Interviewer: The target is thioredoxin from Mortierellaceae: MSPARSFQSSARFLNGQVHDASDDTFQKLISVKETVIVDFHANWCRPCHMLDPIIRDAVKSTSGTTLVRVDVDECPKTAAKYSIASIPAVFALKNGDVAGKFVGALPKNAVKEFVESHATKA

The starting minibinder is: SFFLRYVRNASPADFRRLMEVYLENVFAGDPDFADFIRRELSKKRPDFEKAKRAVRIWFRSNPEVFRKFFGNDQ

The predicted pose of the binder on its target:
Amino acid sequence: MSPARSFQSSARFLNGQVHDASDDTFQKLISVKETVIVDFHANWCRPCHMLDPIIRDAVKSTSGTTLVRVDVDECPKTAAKYSIASIPAVFALKNGDVAGKFVGALPKNAVKEFVESHATKA
Amino acid sequence: SFFLRYVRNASPADFRRLMEVYLENVFAGDPDFADFIRRELSKKRPDFEKAKRAVRIWFRSNPEVFRKFFGNDQ
């Protein structure tokens, strides 16, 4: 049994942690107390690249959240599990369950509201 | 749709032929995606399933382009 990130994460509600998932690491990365913001993207997706700094800033500034990035070209199993049809697609996961999502790029304030509204409270 | 199913089921040879046409027209307005496809197909051993998935996701992420070339209300 790995003494894992969930152990370290539960001891510290630190903002701004960002993980690049693989199909093999995704389940472990979402098995944490904090709300996990999952960003489905691809290297060829310009709106995804425009959204990336906005999501990073929102997660960094919001206690009780982490960010997991999933490249749909490299993570086909994870993309299939969440039925990803178009990108960017952003999910808020709480206790492993989908609490909310949006598809497509949104303005900075809307993204910030999305992240804040789903954050785990201390 | 019929087209996205065709892409999923295409042989490597048929997929290459389709991409040769689409790189010059359908994908011409998106150089980042066009470059991604060109790079993958230029490999000694291309990952055709990866490229096919990317094409399907690209069309779903660009519905205006899909409508323009395949003419439906979806």

All structures and binding effects here are computed, not measured.

What does the first round, D32L with I57R in the binder, do?

Designer: D32 is in helix 3 and I57 in helix 4, with unknown partners because the starting design cannot be placed reliably on the target. The predicted effect is negative. The variant's placement is also uncertain, so the start remains the incumbent.

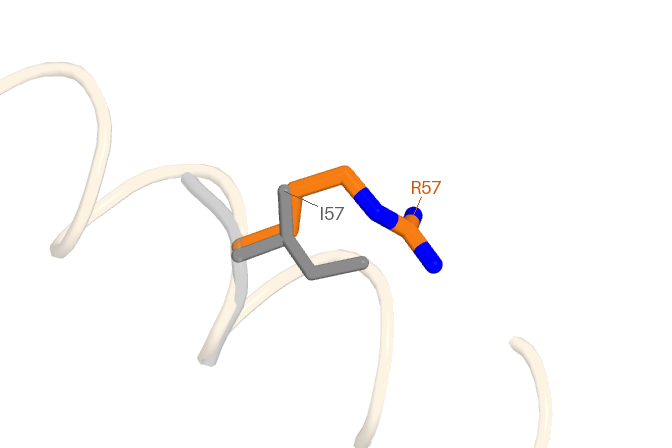
I57R, old binder overlaid on the new pose, with the old side chain gray and the new orange; target residues, blue in close-ups, are too distant to draw. Dashes in these pictures mark polar contacts in a single prediction; the discussion ignores those that don't recur across predictions.

Interviewer: What about F36K?

Designer: This trades a helix 3 aromatic ring, contacts unknown, for a positive charge. It underperforms in silico, with no dependable pose to explain why.

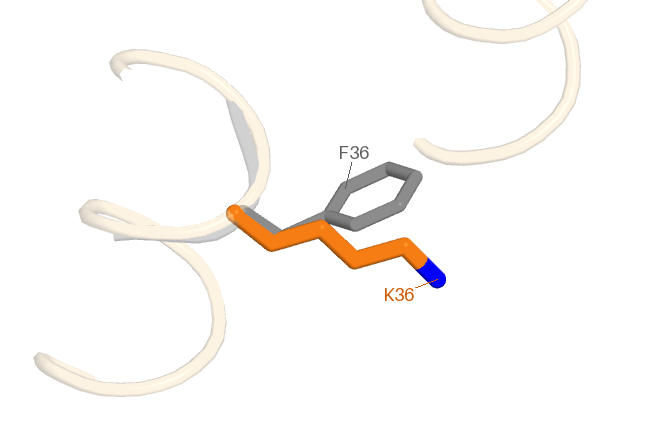
F36K, with the old binder overlaid on the new pose.

Interviewer: And F36Y with W58I?

Designer: Neither F36 nor helix 4's W58 has an assignable partner. Adding a hydroxyl to one while shrinking the other has a negative predicted effect. Docking stays unresolved.

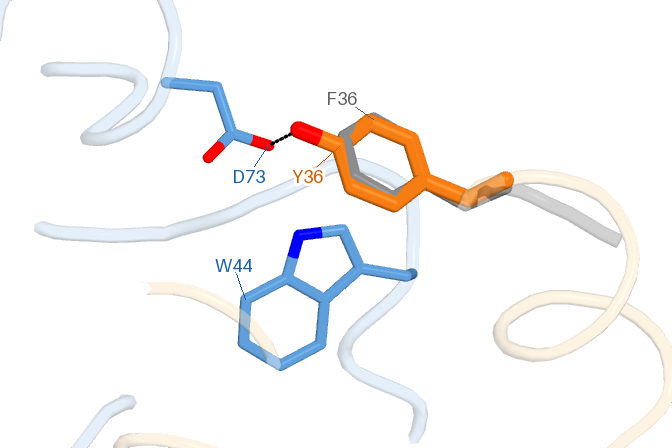
F36Y, with target W44 and D73.

Interviewer: How do R53K and I57V fare?

Designer: Both sit in helix 4, their contacts undetermined. The pair underperforms in silico despite preserving charge and hydrophobic character. No trustworthy pose emerges.

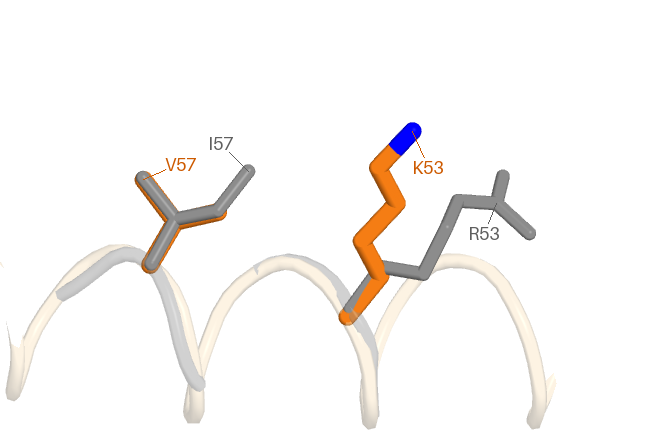
I57V and R53K, with the old binder overlaid on the new pose.

Interviewer: What happens with F33Y?

Designer: It adds a hydroxyl to a helix 3 ring whose partners are unknown. The predicted effect is negative, for reasons the uncertain structure cannot supply.

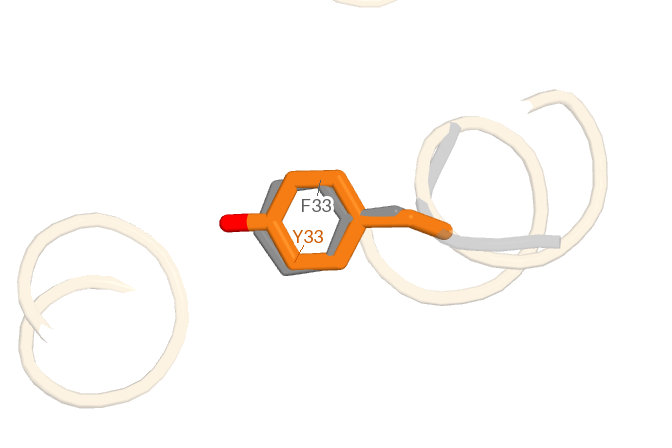
F33Y, with the old binder overlaid on the new pose.

Interviewer: And D32E with F36Y?

Designer: These enlarge two helix 3 residues without established contacts. Together they underperform in silico, and placement remains doubtful.

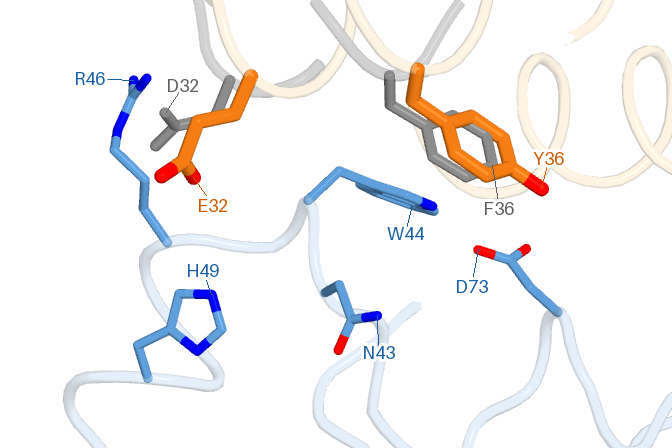
F36Y and D32E, with target N43, W44, R46, H49 and D73.

Interviewer: What does K50R do?

Designer: K50, in helix 4, has no known partner. Although arginine keeps its charge, the predicted effect is negative, again without an interpretable pose.

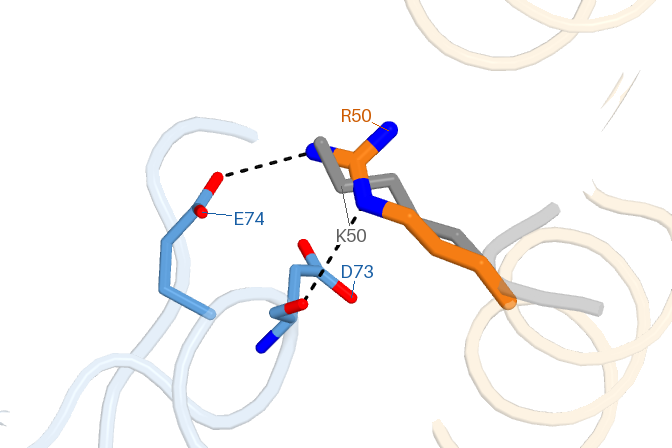
K50R, with target D73 and E74.

Interviewer: How about F69H?

Designer: F69 lies in helix 5, its contacts likewise unknown. This replacement outperforms the start in silico and gives a new incumbent. H69 makes no consistent contact with the target, so any benefit is probably indirect.

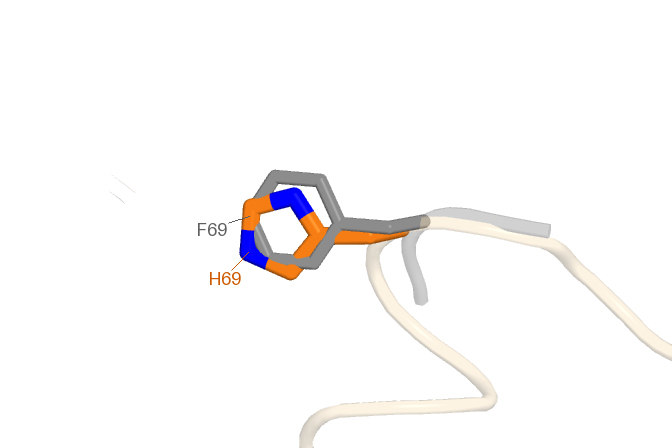
F69H, with no target residue within drawing range.

Interviewer: With H69 kept, what do F33V and R53M do?

Designer: In the incumbent, F33 rests against target W44, and R53 against target P76. The predicted effect is strongly negative, and the binder loses its reliable placement. Valine may be too small to cover the tryptophan, but R53M could also be responsible.

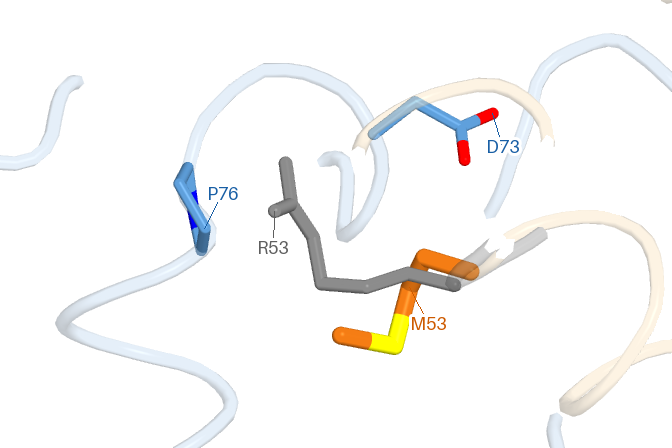
R53M laid onto the earlier pose, with target D73 and P76.

Interviewer: What about K50Y with I57Q?

Designer: K50 leans on target D73 and forms a salt bridge with E74, while I57 nestles among target W44, V72, S86 and I87. The variant underperforms in silico. It docks differently, and neither new residue holds a contact. Losing the charge pair, putting a polar amide into a largely hydrophobic patch, or both could explain it.

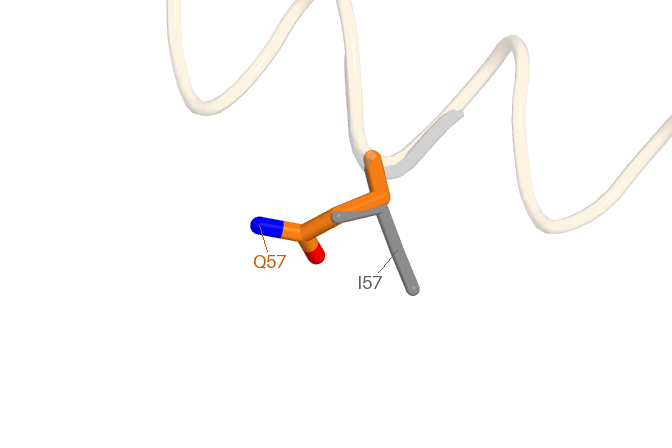
I57Q, with the old binder overlaid on the new pose.

Interviewer: And F3L with Y22L?

Designer: F3 in helix 1 and Y22 in helix 2 have no persistent target contacts. The predicted effect is strongly positive, and both replacements join the incumbent. Neither leucine engages the target consistently either. They may help the binder's own helices fit together, though their contributions cannot be separated.

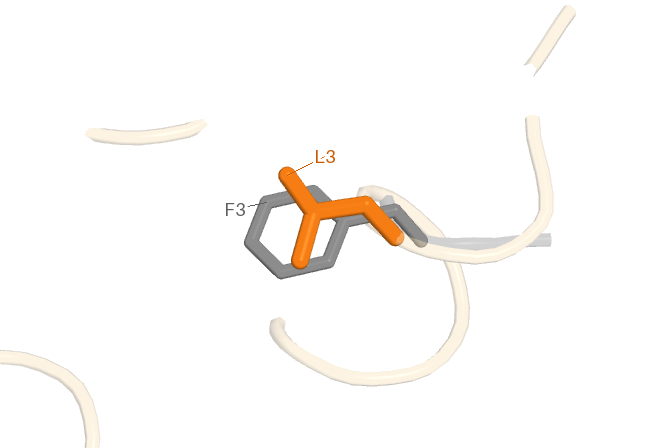
F3L, with no target residue within drawing range.

Interviewer: What does a round with D32E and I57R show?

Designer: D32 lies against target W44 and forms a salt bridge with R46, and I57 still meets target W44, V72, S86 and I87. The pair underperforms by a wide margin in silico, leaving no credible pose. A long, charged arginine probably fits poorly where isoleucine sits, and glutamate may add to the cost.

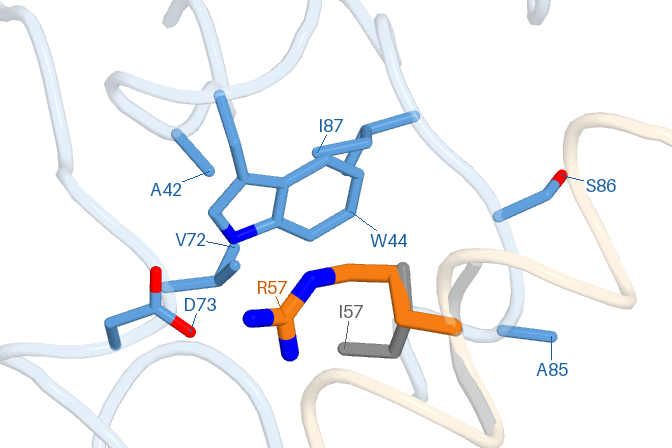
I57R laid onto the earlier pose, with target A42, W44, V72, D73, A85, S86 and I87.

Interviewer: How about E24R with F36H?

Designer: E24, in helix 2, has no regular target partner, while F36 touches target W44 and D73. This variant outperforms the incumbent in silico, so both replacements carry forward. H36 keeps the W44 contact and hydrogen bonds to D73, and binder S61 gains packing against target S86. Histidine plausibly suits this spot by offering both a flat ring and a polar nitrogen. R24 makes no lasting contact, but may contribute indirectly.

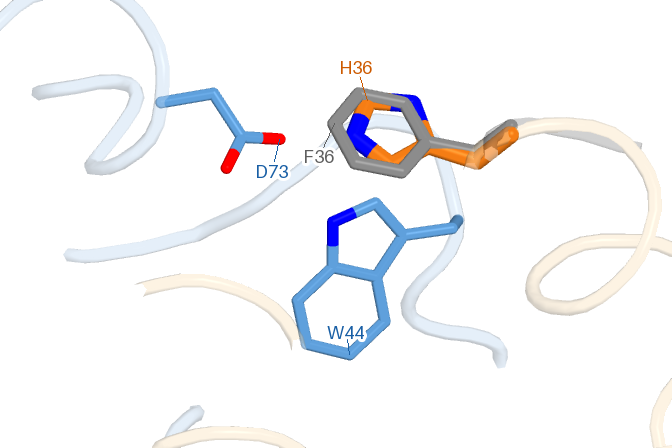
F36H, with target W44 and D73.

Interviewer: What do P31W and S61Y do?

Designer: P31, in helix 3, has no stable target contact. S61, in helix 4, touches target S86 and hydrogen bonds to the backbone of I87. Here the predicted effect is strongly negative, and docking becomes uncertain. Tyrosine may be too bulky to reproduce serine's close approach, or replacing proline may disturb helix 3.

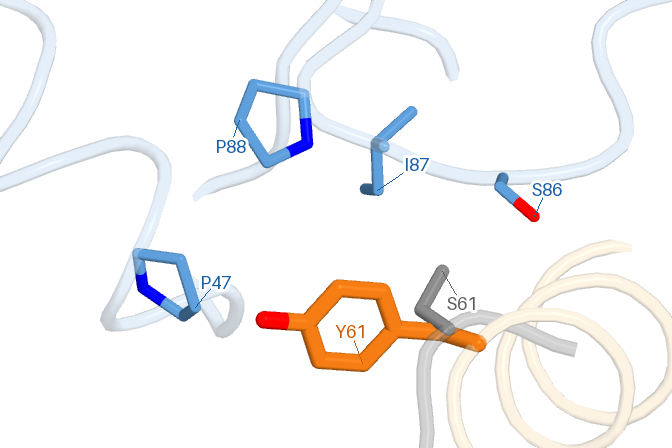
S61Y, with target P47, S86, I87 and P88.

Interviewer: And D32E with K50R?

Designer: D32 and K50 form salt bridges with target R46 and E74, and rest against target W44 and D73, respectively. In silico, the variant underperforms. E32 only grazes target N43, W44 and R46, without the bridge. R50 keeps its bridge but loses the D73 packing. Both charges are preserved, which suggests that side-chain length and shape matter too.

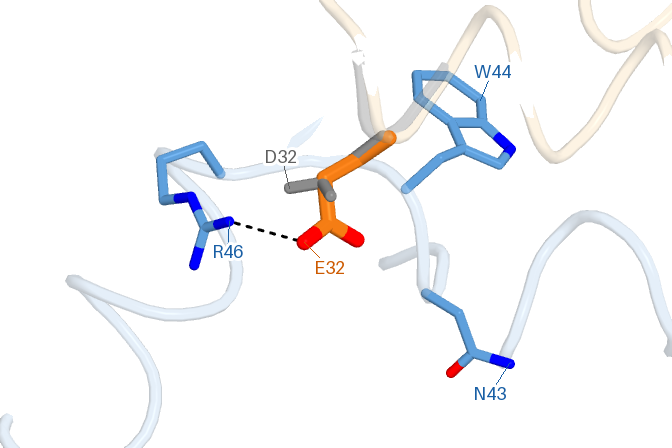
D32E, with target N43, W44 and R46.

Interviewer: What about D30M?

Designer: D30 sits in a binder loop and just brushes target W44. The predicted effect is large and negative. M30 holds no target contact, but losing so slight a touch hardly explains this. Aspartate might stabilize the turn into helix 3, as it often does near helix starts.

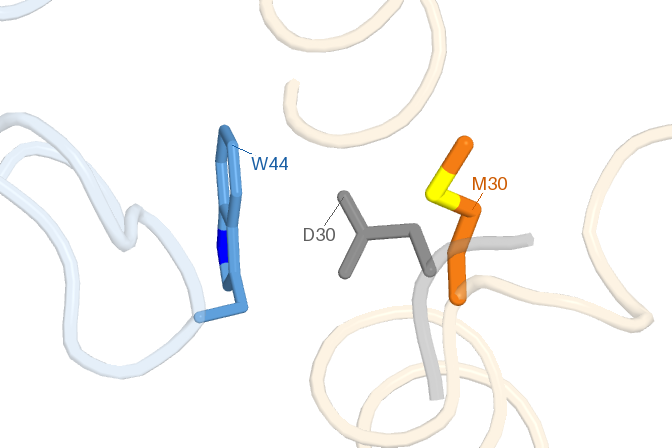
D30M, with target W44.

Interviewer: How do F33H and R60L fare?

Designer: F33 contacts target W44, and R60, in helix 4, lies along target A85 and S86. The pair heavily underperforms in silico and cannot be placed with confidence. Histidine may be too polar at 33, or leucine may lack arginine's reach at 60.

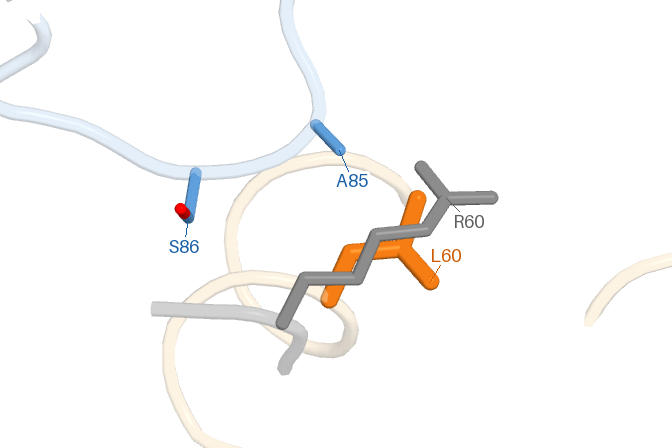
R60L laid onto the earlier pose, with target A85 and S86.

Interviewer: Which design is best overall?

Designer: The incumbent carrying F3L, Y22L, E24R, F36H and F69H far outperforms the start in silico and has a confidently predicted interface. Its sequence is: SFLLRYVRNASPADFRRLMEVLLRNVFAGDPDFADHIRRELSKKRPDFEKAKRAVRIWFRSNPEVFRKHFGNDQ

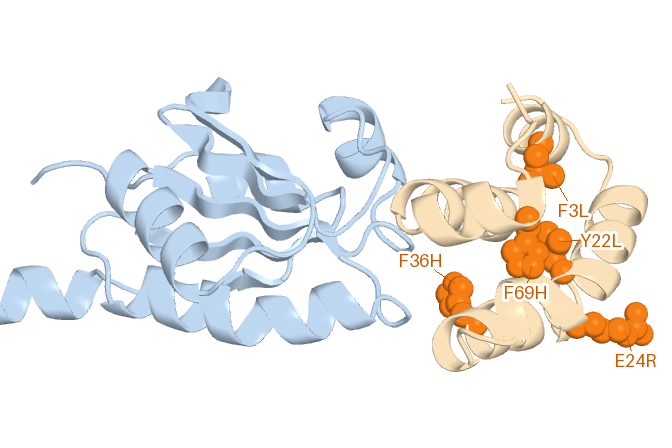
The whole final complex, target pale blue and binder pale orange, with side chains that differ from the start as orange spheres.

Interviewer: What does this target want from a binder?

Designer: The predictions favor surrounding target W44 from binder helices 3 and 4, with aromatic F33 and W58, hydrophobic I57, and a ring at 36 that also hydrogen bonds to target D73, as histidine does. Around that center, they favor a short acid at 32 for target R46, lysine at 50 for target E74, and a small hydroxyl side chain at 61 for the target's I87 backbone. Long arginines at 53 and 60 cover target P76 and the A85–S86 stretch.

They also favor keeping binder D30, H69 and the leucines at 3 and 22, despite little or no target contact. They argue against polar or charged residues at 57, bulk at 61, losing phenylalanine at 33 and lengthening the salt-bridging side chains, although these cautions rest mostly on paired replacements.